# Side-chain swaps at the interface of a minibinder and a PUA-like RNA-binding protein

The starting design was a helical minibinder of 79 residues, set against an rRNA small subunit methyltransferase F RNA-binding PUA-like domain-containing protein.

Target sequence, possibly one domain of that protein: MRAFILKYLRDRFSIQKKIFSNYSFIIKGEKIWIVYKDVLEKNLDGLNIESVGLLFGRYFKRQERFKPTTNALQIFGRYATKNIVELNEKEKDMYIKGYDLEKKLNLEEGYVIIKFKNDILGCGLYRNGKIKNQIPKARKIF

Starting binder: MELSEILREFRRFIDLEAELAKRAGRRISPKEAKEIVKSYAGFYLGLVKTAEEARELLSEAREIAKFFYSIFYGVDLLQ

Computed backbone of the complex, before any changes:
């Protein structure tokens, strides 16, 4: 799983595998968690151990497809140099409200990193001149 | 990574989430606010060097969650 994730990130986003040299990936069903290798001992009083690490993405075994989470891209997307979509102000406003974007790009179909100025807003799905919004359902209210 | 940098990054991502919601005219539910704070705190807990740093990060996370609620609802923790 690690080699697959690192290959995908390199091939799709040009994120170098060395960025992850101090991290481990933990697979729990379809969910893939990232955690720093030297995780503290669990003598942290009052802590819920399930709170350590970040949900990095999901692996859909049938499609052999990895989907990074918005939080993963917000933290690690700064190291990407490929398949980044920079939005203007109007597009950004539509995107954060949950709308899909009509935008023809010279990119391969697949997941893209959505960026506005210095901020990564999340993940999009580019297909046929259109970016499908991938903002988590819980963040689309209002 | 030093604790001060960890706390700065943590606060920056939370501030970004709040700003994006405000610009979209969205309110973030108390449940959603809690999940957002927990997600970032969970990541940075793996980066702290000591139990004392972990406690400090979690204390900051709790204060940020209370502040997040108060921004969007005006009544943060009456439940």
């Amino acid at each position: 799983m690690r080699a697959f994730i690192l290959k995908y990130l390199r091939d799709r986003f040009s994120i170098q595998k060395k960025i992850f040299s101090n991290y481990s990936f933990i697979i729990k069903g379809e969910k893939i968690w990232i955690v720093y290798k030297d995780v503290l001992e669990k003598n942290l009083d009052g802590l819920n151990i399930e709170s350590v690490g970040l949900l990095f993405g999901r692996y859909f075994k049938r499609q052999e497809r990895f989907k990074p989470t918005t939080n993963a891209l917000q933290i690690f997307g700064r190291y990407a140099t490929k398949n980044i979509v920079e939005l203007n102000e109007k597009e950004k406003d539509m995107y954060i409200k949950g709308y899909d974007l009509e935008k023809k790009l010279n990119l391969e179909e697949g997941y893209v990193i959505i960026k506005f100025k210095n901020d990564i807003l999340g993940c999009g799905l580019y297909r046929n001149g259109k970016i499908k919004n991938q903002i988590p359902k819980a963040r689309k209210i209002f | 990574m030093e604790l001060s940098e960890i706390l700065r990054e943590f606060r920056r991502f939370i501030d970004l989430e709040a700003e994006l919601a405000k610009r979209a005219g969205r309110r973030i539910s108390p449940k959603e606010a809690k999940e957002i704070v927990k997600s970032y705190a969970g990541f940075y807990l793996g980066l702290v060097k000591t139990a004392e740093e972990a406690r400090e990060l979690l204390s900051e996370a709790r204060e940020i969650a209370k502040f997040f609620y108060s921004i969007f609802y005006g009544v943060d923790l009456l439940q």

All structures and binding changes described here were computed by a predictive model, and none was measured.

On binder helix 1, E9, R12 and E17 formed salt bridges with target R78, D119 and R139, respectively, while F13, L16, L20 and A24 supplied packing. On helix 2, binder G42 made a backbone hydrogen bond with target G53, and binder F43 nestled among target Y23, I34, L54, I75 and F76. Helix 3 reached target L47 through binder L58.

Each round made one or more swaps in the template, the best binder up to that point. Residues belong to the binder unless marked as the target's.

## The rim of the interface

Round 1 tested A24->M/G46->M. A24, on helix 1, rested against target I96, and G46, on helix 2, grazed target Y36 and V52. The prediction was reduced binding. The variant could not be placed reliably on the target. Methionine may have crowded either site, but the swaps were not tested separately.

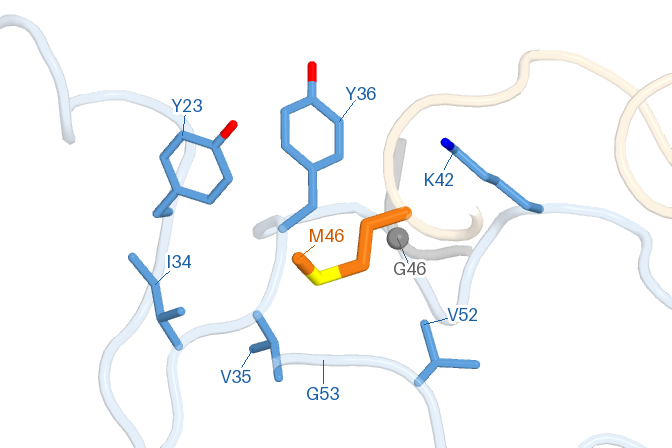
G46->M near target Y36 and V52, with the old side chain in gray, the new one in orange and target residues in blue. Dashes in these pictures mark polar contacts in a single prediction; the text follows the consensus of the predictions, so the two can differ.

Round 2 paired K49->R/R55->N. K49, in a loop, had no lasting target contact, and R55, on helix 3, only brushed target D45. With both swaps in the sequence, predicted affinity was lower. No dependable pose emerged, and the sparse original contacts did not explain the loss.

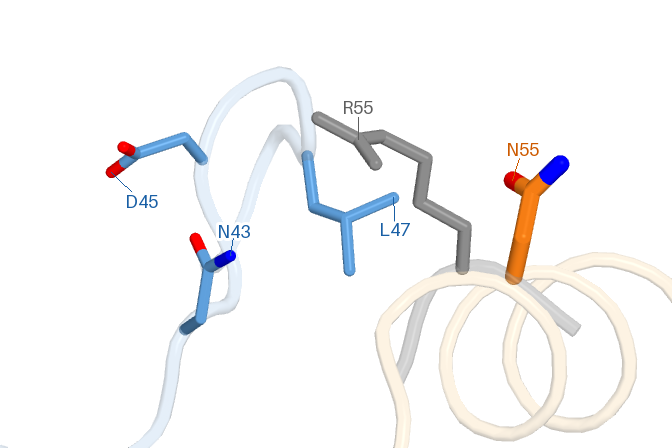
R55->N beside target N43, D45 and L47.

Round 3 made I28->M at a loop position without a consistent partner on the target. When this swap was modeled, the complex was essentially unaffected. Methionine found no steady partner either, which probably accounted for the result, and the swap was not kept.

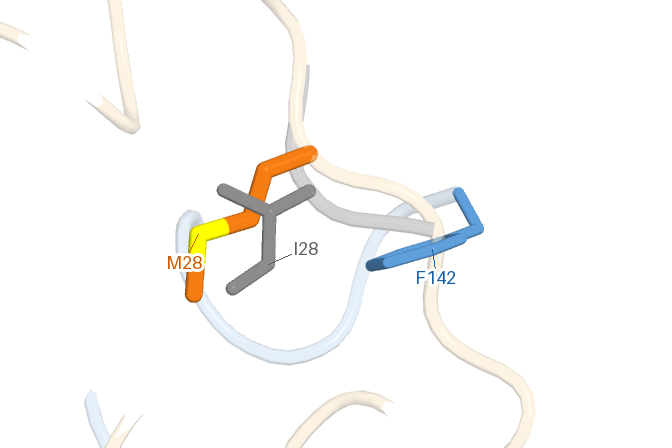
I28->M with target F142.

## Helix 1 and its surroundings

Round 4 applied F13->L to a ring that lay against target Q74 and I75. With leucine introduced, the binder was predicted to be neither appreciably tighter nor weaker. Its placement was uncertain, leaving open whether the smaller hydrophobic side chain filled the same space. The template kept F13.

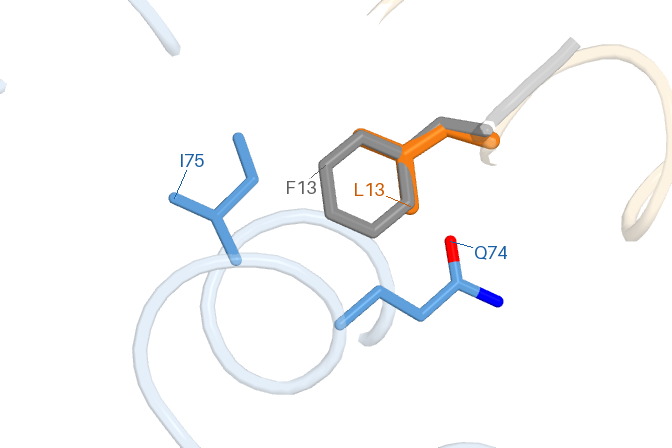
F13->L beside target Q74 and I75.

Round 5 tried E17->R, reversing the charge of the residue paired with target R139. By the model's reckoning, the variant bound about as well as the template, which stayed in place. The new contacts could not be assigned with confidence, but tolerance of the reversal suggested that the salt bridge contributed little.

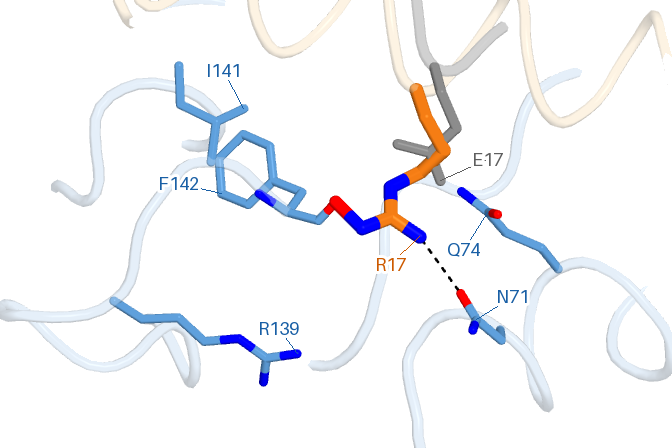
E17->R among target N71, Q74, R139 and F142.

Round 6 combined L16->Y/E32->R. L16 lay against target D119, and E32, on helix 2, against target R139. The pair was predicted to disfavor complex formation and gave no well-defined pose. Tyrosine may have been too bulky, or the new arginine may have been repelled by target R139.

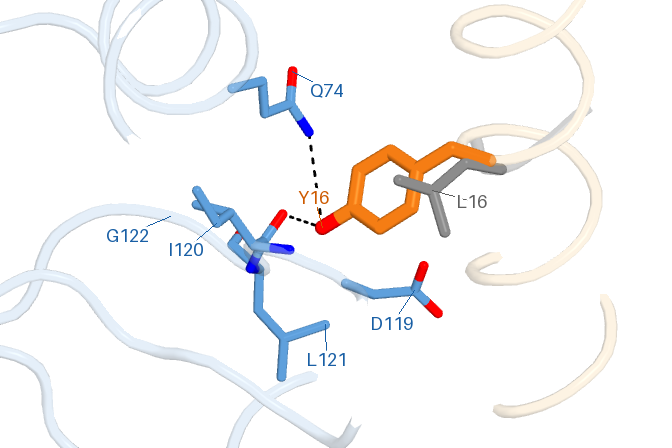
L16->Y near target Q74, D119, I120 and L121.

Round 7 revisited the salt bridge to target R139 with E17->N. The prediction was greatly enhanced binding, and this variant became the template. N17 hydrogen-bonded to both target Q74 and R139, while binder Y40 gained packing against target N71. An amide can both donate and accept hydrogen bonds, so compact, neutral asparagine probably suited this polar site better than the longer, charged glutamate or arginine.

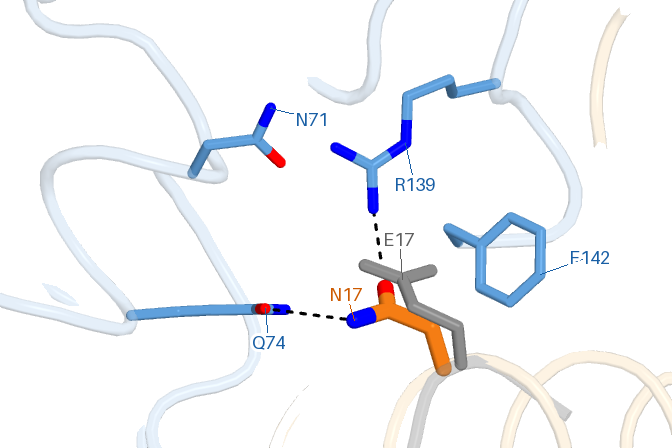
E17->N among target N71, Q74, R139 and F142.

Round 8 tested L16->S/L58->N. L16 still leaned on target D119, whereas L58, on helix 3, had no persistent target contact in this template. Once both swaps were in the sequence, predicted affinity was far lower. The model found no reliable arrangement for the complex. Trading leucines for small polar residues plausibly cost packing at the interface, within the binder, or both.

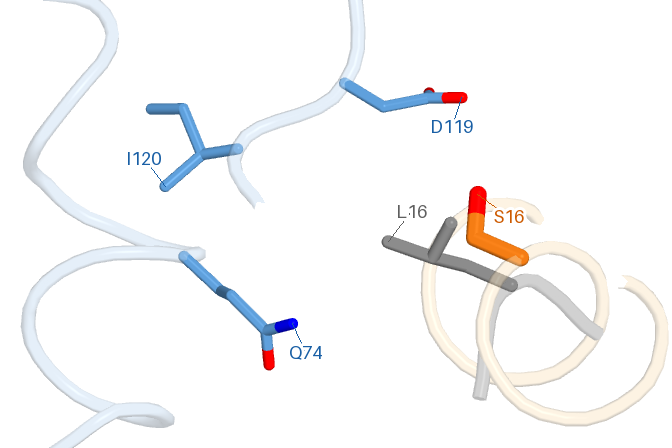
L16->S beside target Q74, D119 and I120.

## Helix 2 and the flanking helices

Round 9 made K38->R on helix 2, where lysine skimmed target S51. The modeled complex was about as stable as before, and the template kept lysine. Arginine made only glancing contact with target E50 and S51, so it apparently offered the same charge and little else.

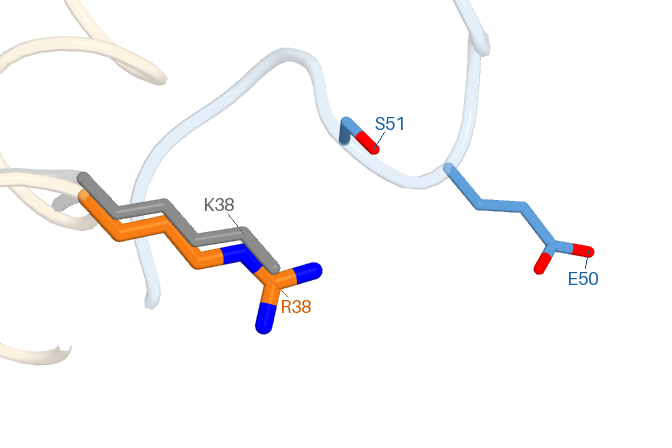
K38->R near target E50 and S51.

Round 10 extended that swap to K38->R/G42->A, also altering the glycine whose backbone bonded to target G53. With both introduced, the design became a weaker binder in the prediction. R38 hydrogen-bonded to target S51 and A42 kept its backbone bond, but neighboring F43 lost its own backbone bond to target G53. Because K38->R alone had made little difference, alanine was the likelier cause, its methyl group perhaps hindering the close approach of the backbones.

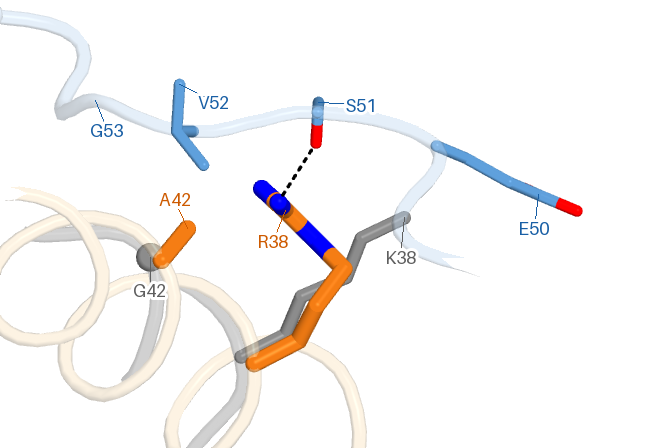
K38->R/G42->A along target E50, S51, V52 and G53.

Round 11 placed L58->D on helix 3, where the template's leucine had no steady hold on the target. By the model's reckoning, this was a far weaker binder than the template. No trustworthy pose was obtained, and lost target contacts could not explain the result. Leucine may have supported the binder's own fold, a role that would suit neither aspartate nor the asparagine tried earlier.

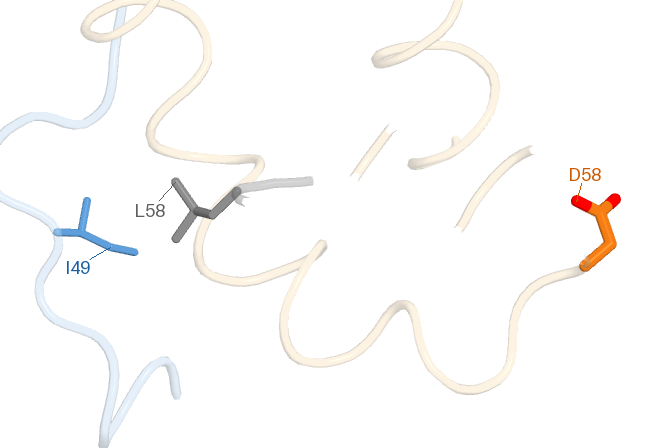
L58->D near target I49, with the variant laid onto the template's pose.

Round 12 changed helix 2 with Y40->K/L45->F. Y40 hydrogen-bonded to target N71 and Q74 and lay against target N71 and I75, while L45 touched target I49. The swaps were predicted to strongly disfavor complex formation. The resulting geometry was uncertain. Lysine probably could not replace both the ring and the hydroxyl of tyrosine, although crowding by phenylalanine could also have contributed.

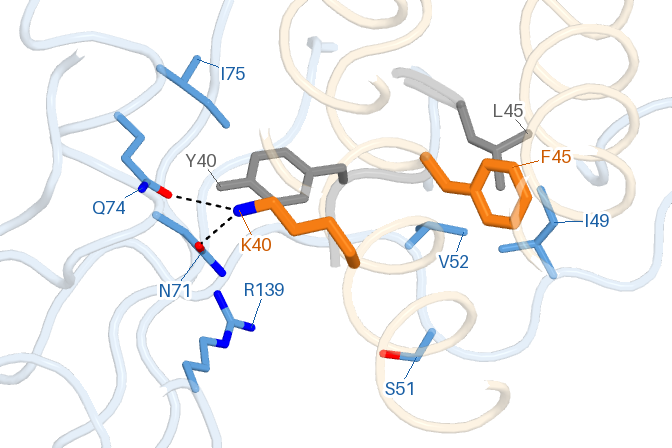
Y40->K/L45->F with target I49, V52, N71, Q74 and I75.

Round 13 used L16->A alone to shorten the helix 1 side chain resting on target D119. The prediction was sharply reduced binding, with no settled pose. Since alanine favors helices, lost packing was a likelier reason than a disrupted helix. The earlier serine and tyrosine variants also fitted a preference for a medium-sized hydrophobic residue, though each carried a second swap.

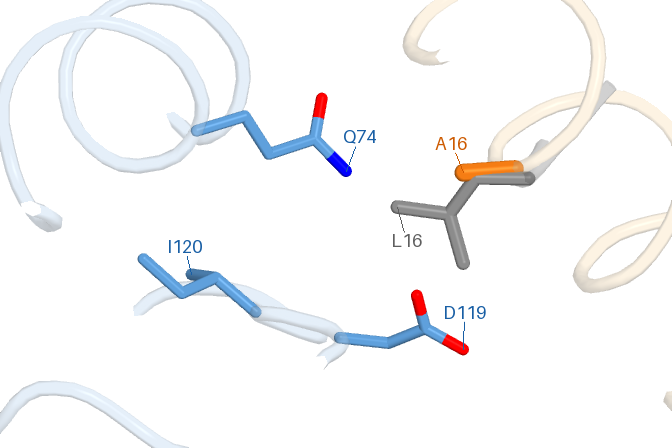
L16->A beside target Q74, D119 and I120.

## The surfaces around target I96 and L47

Round 14 tested E19->W/A51->R. E19, on helix 1, had no regular target contact, and A51, on helix 3, touched target L44. With these swaps in the sequence, predicted affinity was higher, and both entered the template.

W19 lay against target K92 and F116. R51 hydrogen-bonded to the backbone of target N43 and D45 and rested on target L47. Elsewhere, binder K34 and K38 gained salt bridges with target E50, while binder R26 lost contact with target I141. The broad indole probably buried more surface, and arginine could offer hydrogen bonds to exposed loop carbonyls, but their contributions could not be separated.

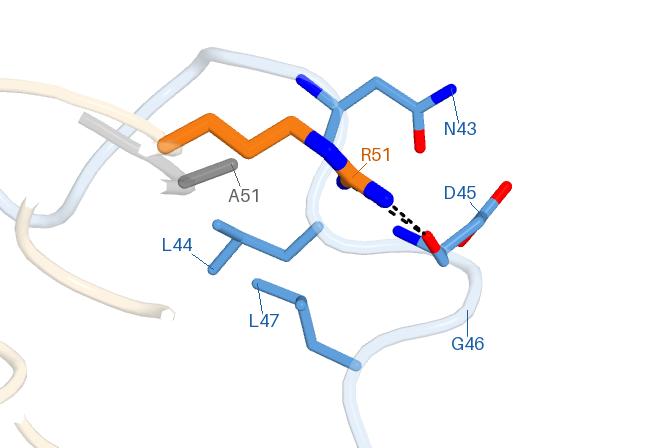
A51->R beside the target loop from N43 to L47.

Round 15 combined E9->A/L58->F. E9, on helix 1, formed a salt bridge with target R78, and L58 now touched target L47 and I49. When the pair was modeled, the complex was greatly destabilized. No reliable new contacts could be read. Removing the charge pair, forcing a ring into the leucine's space, or both could have been responsible.

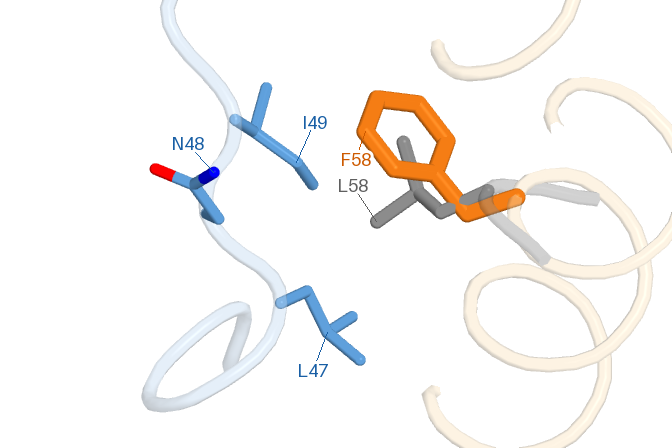
L58->F near target L47, N48 and I49.

Round 16 made L20->I/S39->I. L20, on helix 1, contacted target I96, and S39, on helix 2, lightly touched target G53, L54 and N71. Once the isoleucines were introduced, the binder was predicted to be tighter, and both were kept.

I20 reached target I96, L121 and I141, and I39 settled against target N71. Binder K34 lost its salt bridge, L58 lost contact with target I49, and R12 came near the like-charged target R78. Fuller nonpolar packing from one or both swaps apparently outweighed these costs.

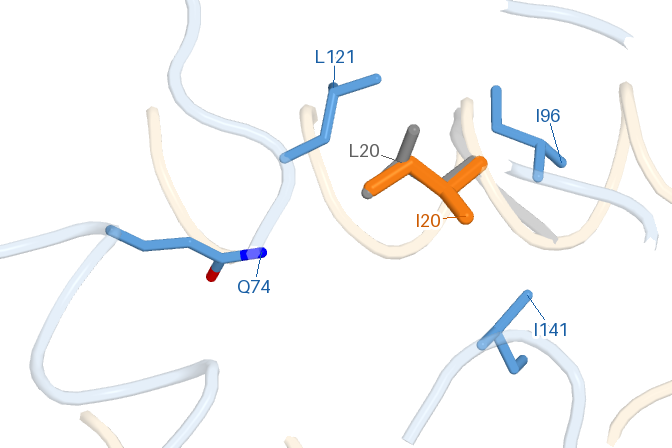
L20->I among target Q74, I96, L121 and I141.

## The interface as a whole

The best design carried E17->N/E19->W/L20->I/S39->I/A51->R. It was predicted to bind far better than the starting design, and its interface was modeled with confidence.

Final binder: MELSEILREFRRFIDLNAWIAKRAGRRISPKEAKEIVKIYAGFYLGLVKTREEARELLSEAREIAKFFYSIFYGVDLLQ

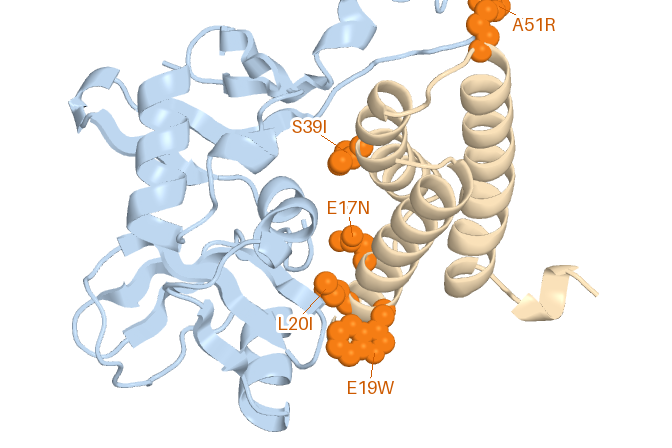
The whole final complex, with the target in pale blue, the binder in pale orange and side chains that differ from the start as orange spheres.

On helix 1, the predictions most clearly favored a neutral amide at position 17, facing target Q74, and leucine at 16, against target D119. As pairs, they also favored a large aromatic at 19 near target F116 with arginine at 51 near the backbone of target D45, and isoleucines at 20 and 39 against target I96 and N71. On helix 2, Y40 combined hydrogen bonding with packing, glycine appeared best for the backbone contact at 42, and F43, which was never varied, occupied the hydrophobic patch around target I75 and F76.

The predictions argued against trimming L16 to alanine, placing an acidic residue at 58 even when its leucine did not touch the target, and probably adding a side chain at 42. Combined swaps gave less direct support for keeping E9, Y40 and L45, and for leaving positions 24 and 46 small.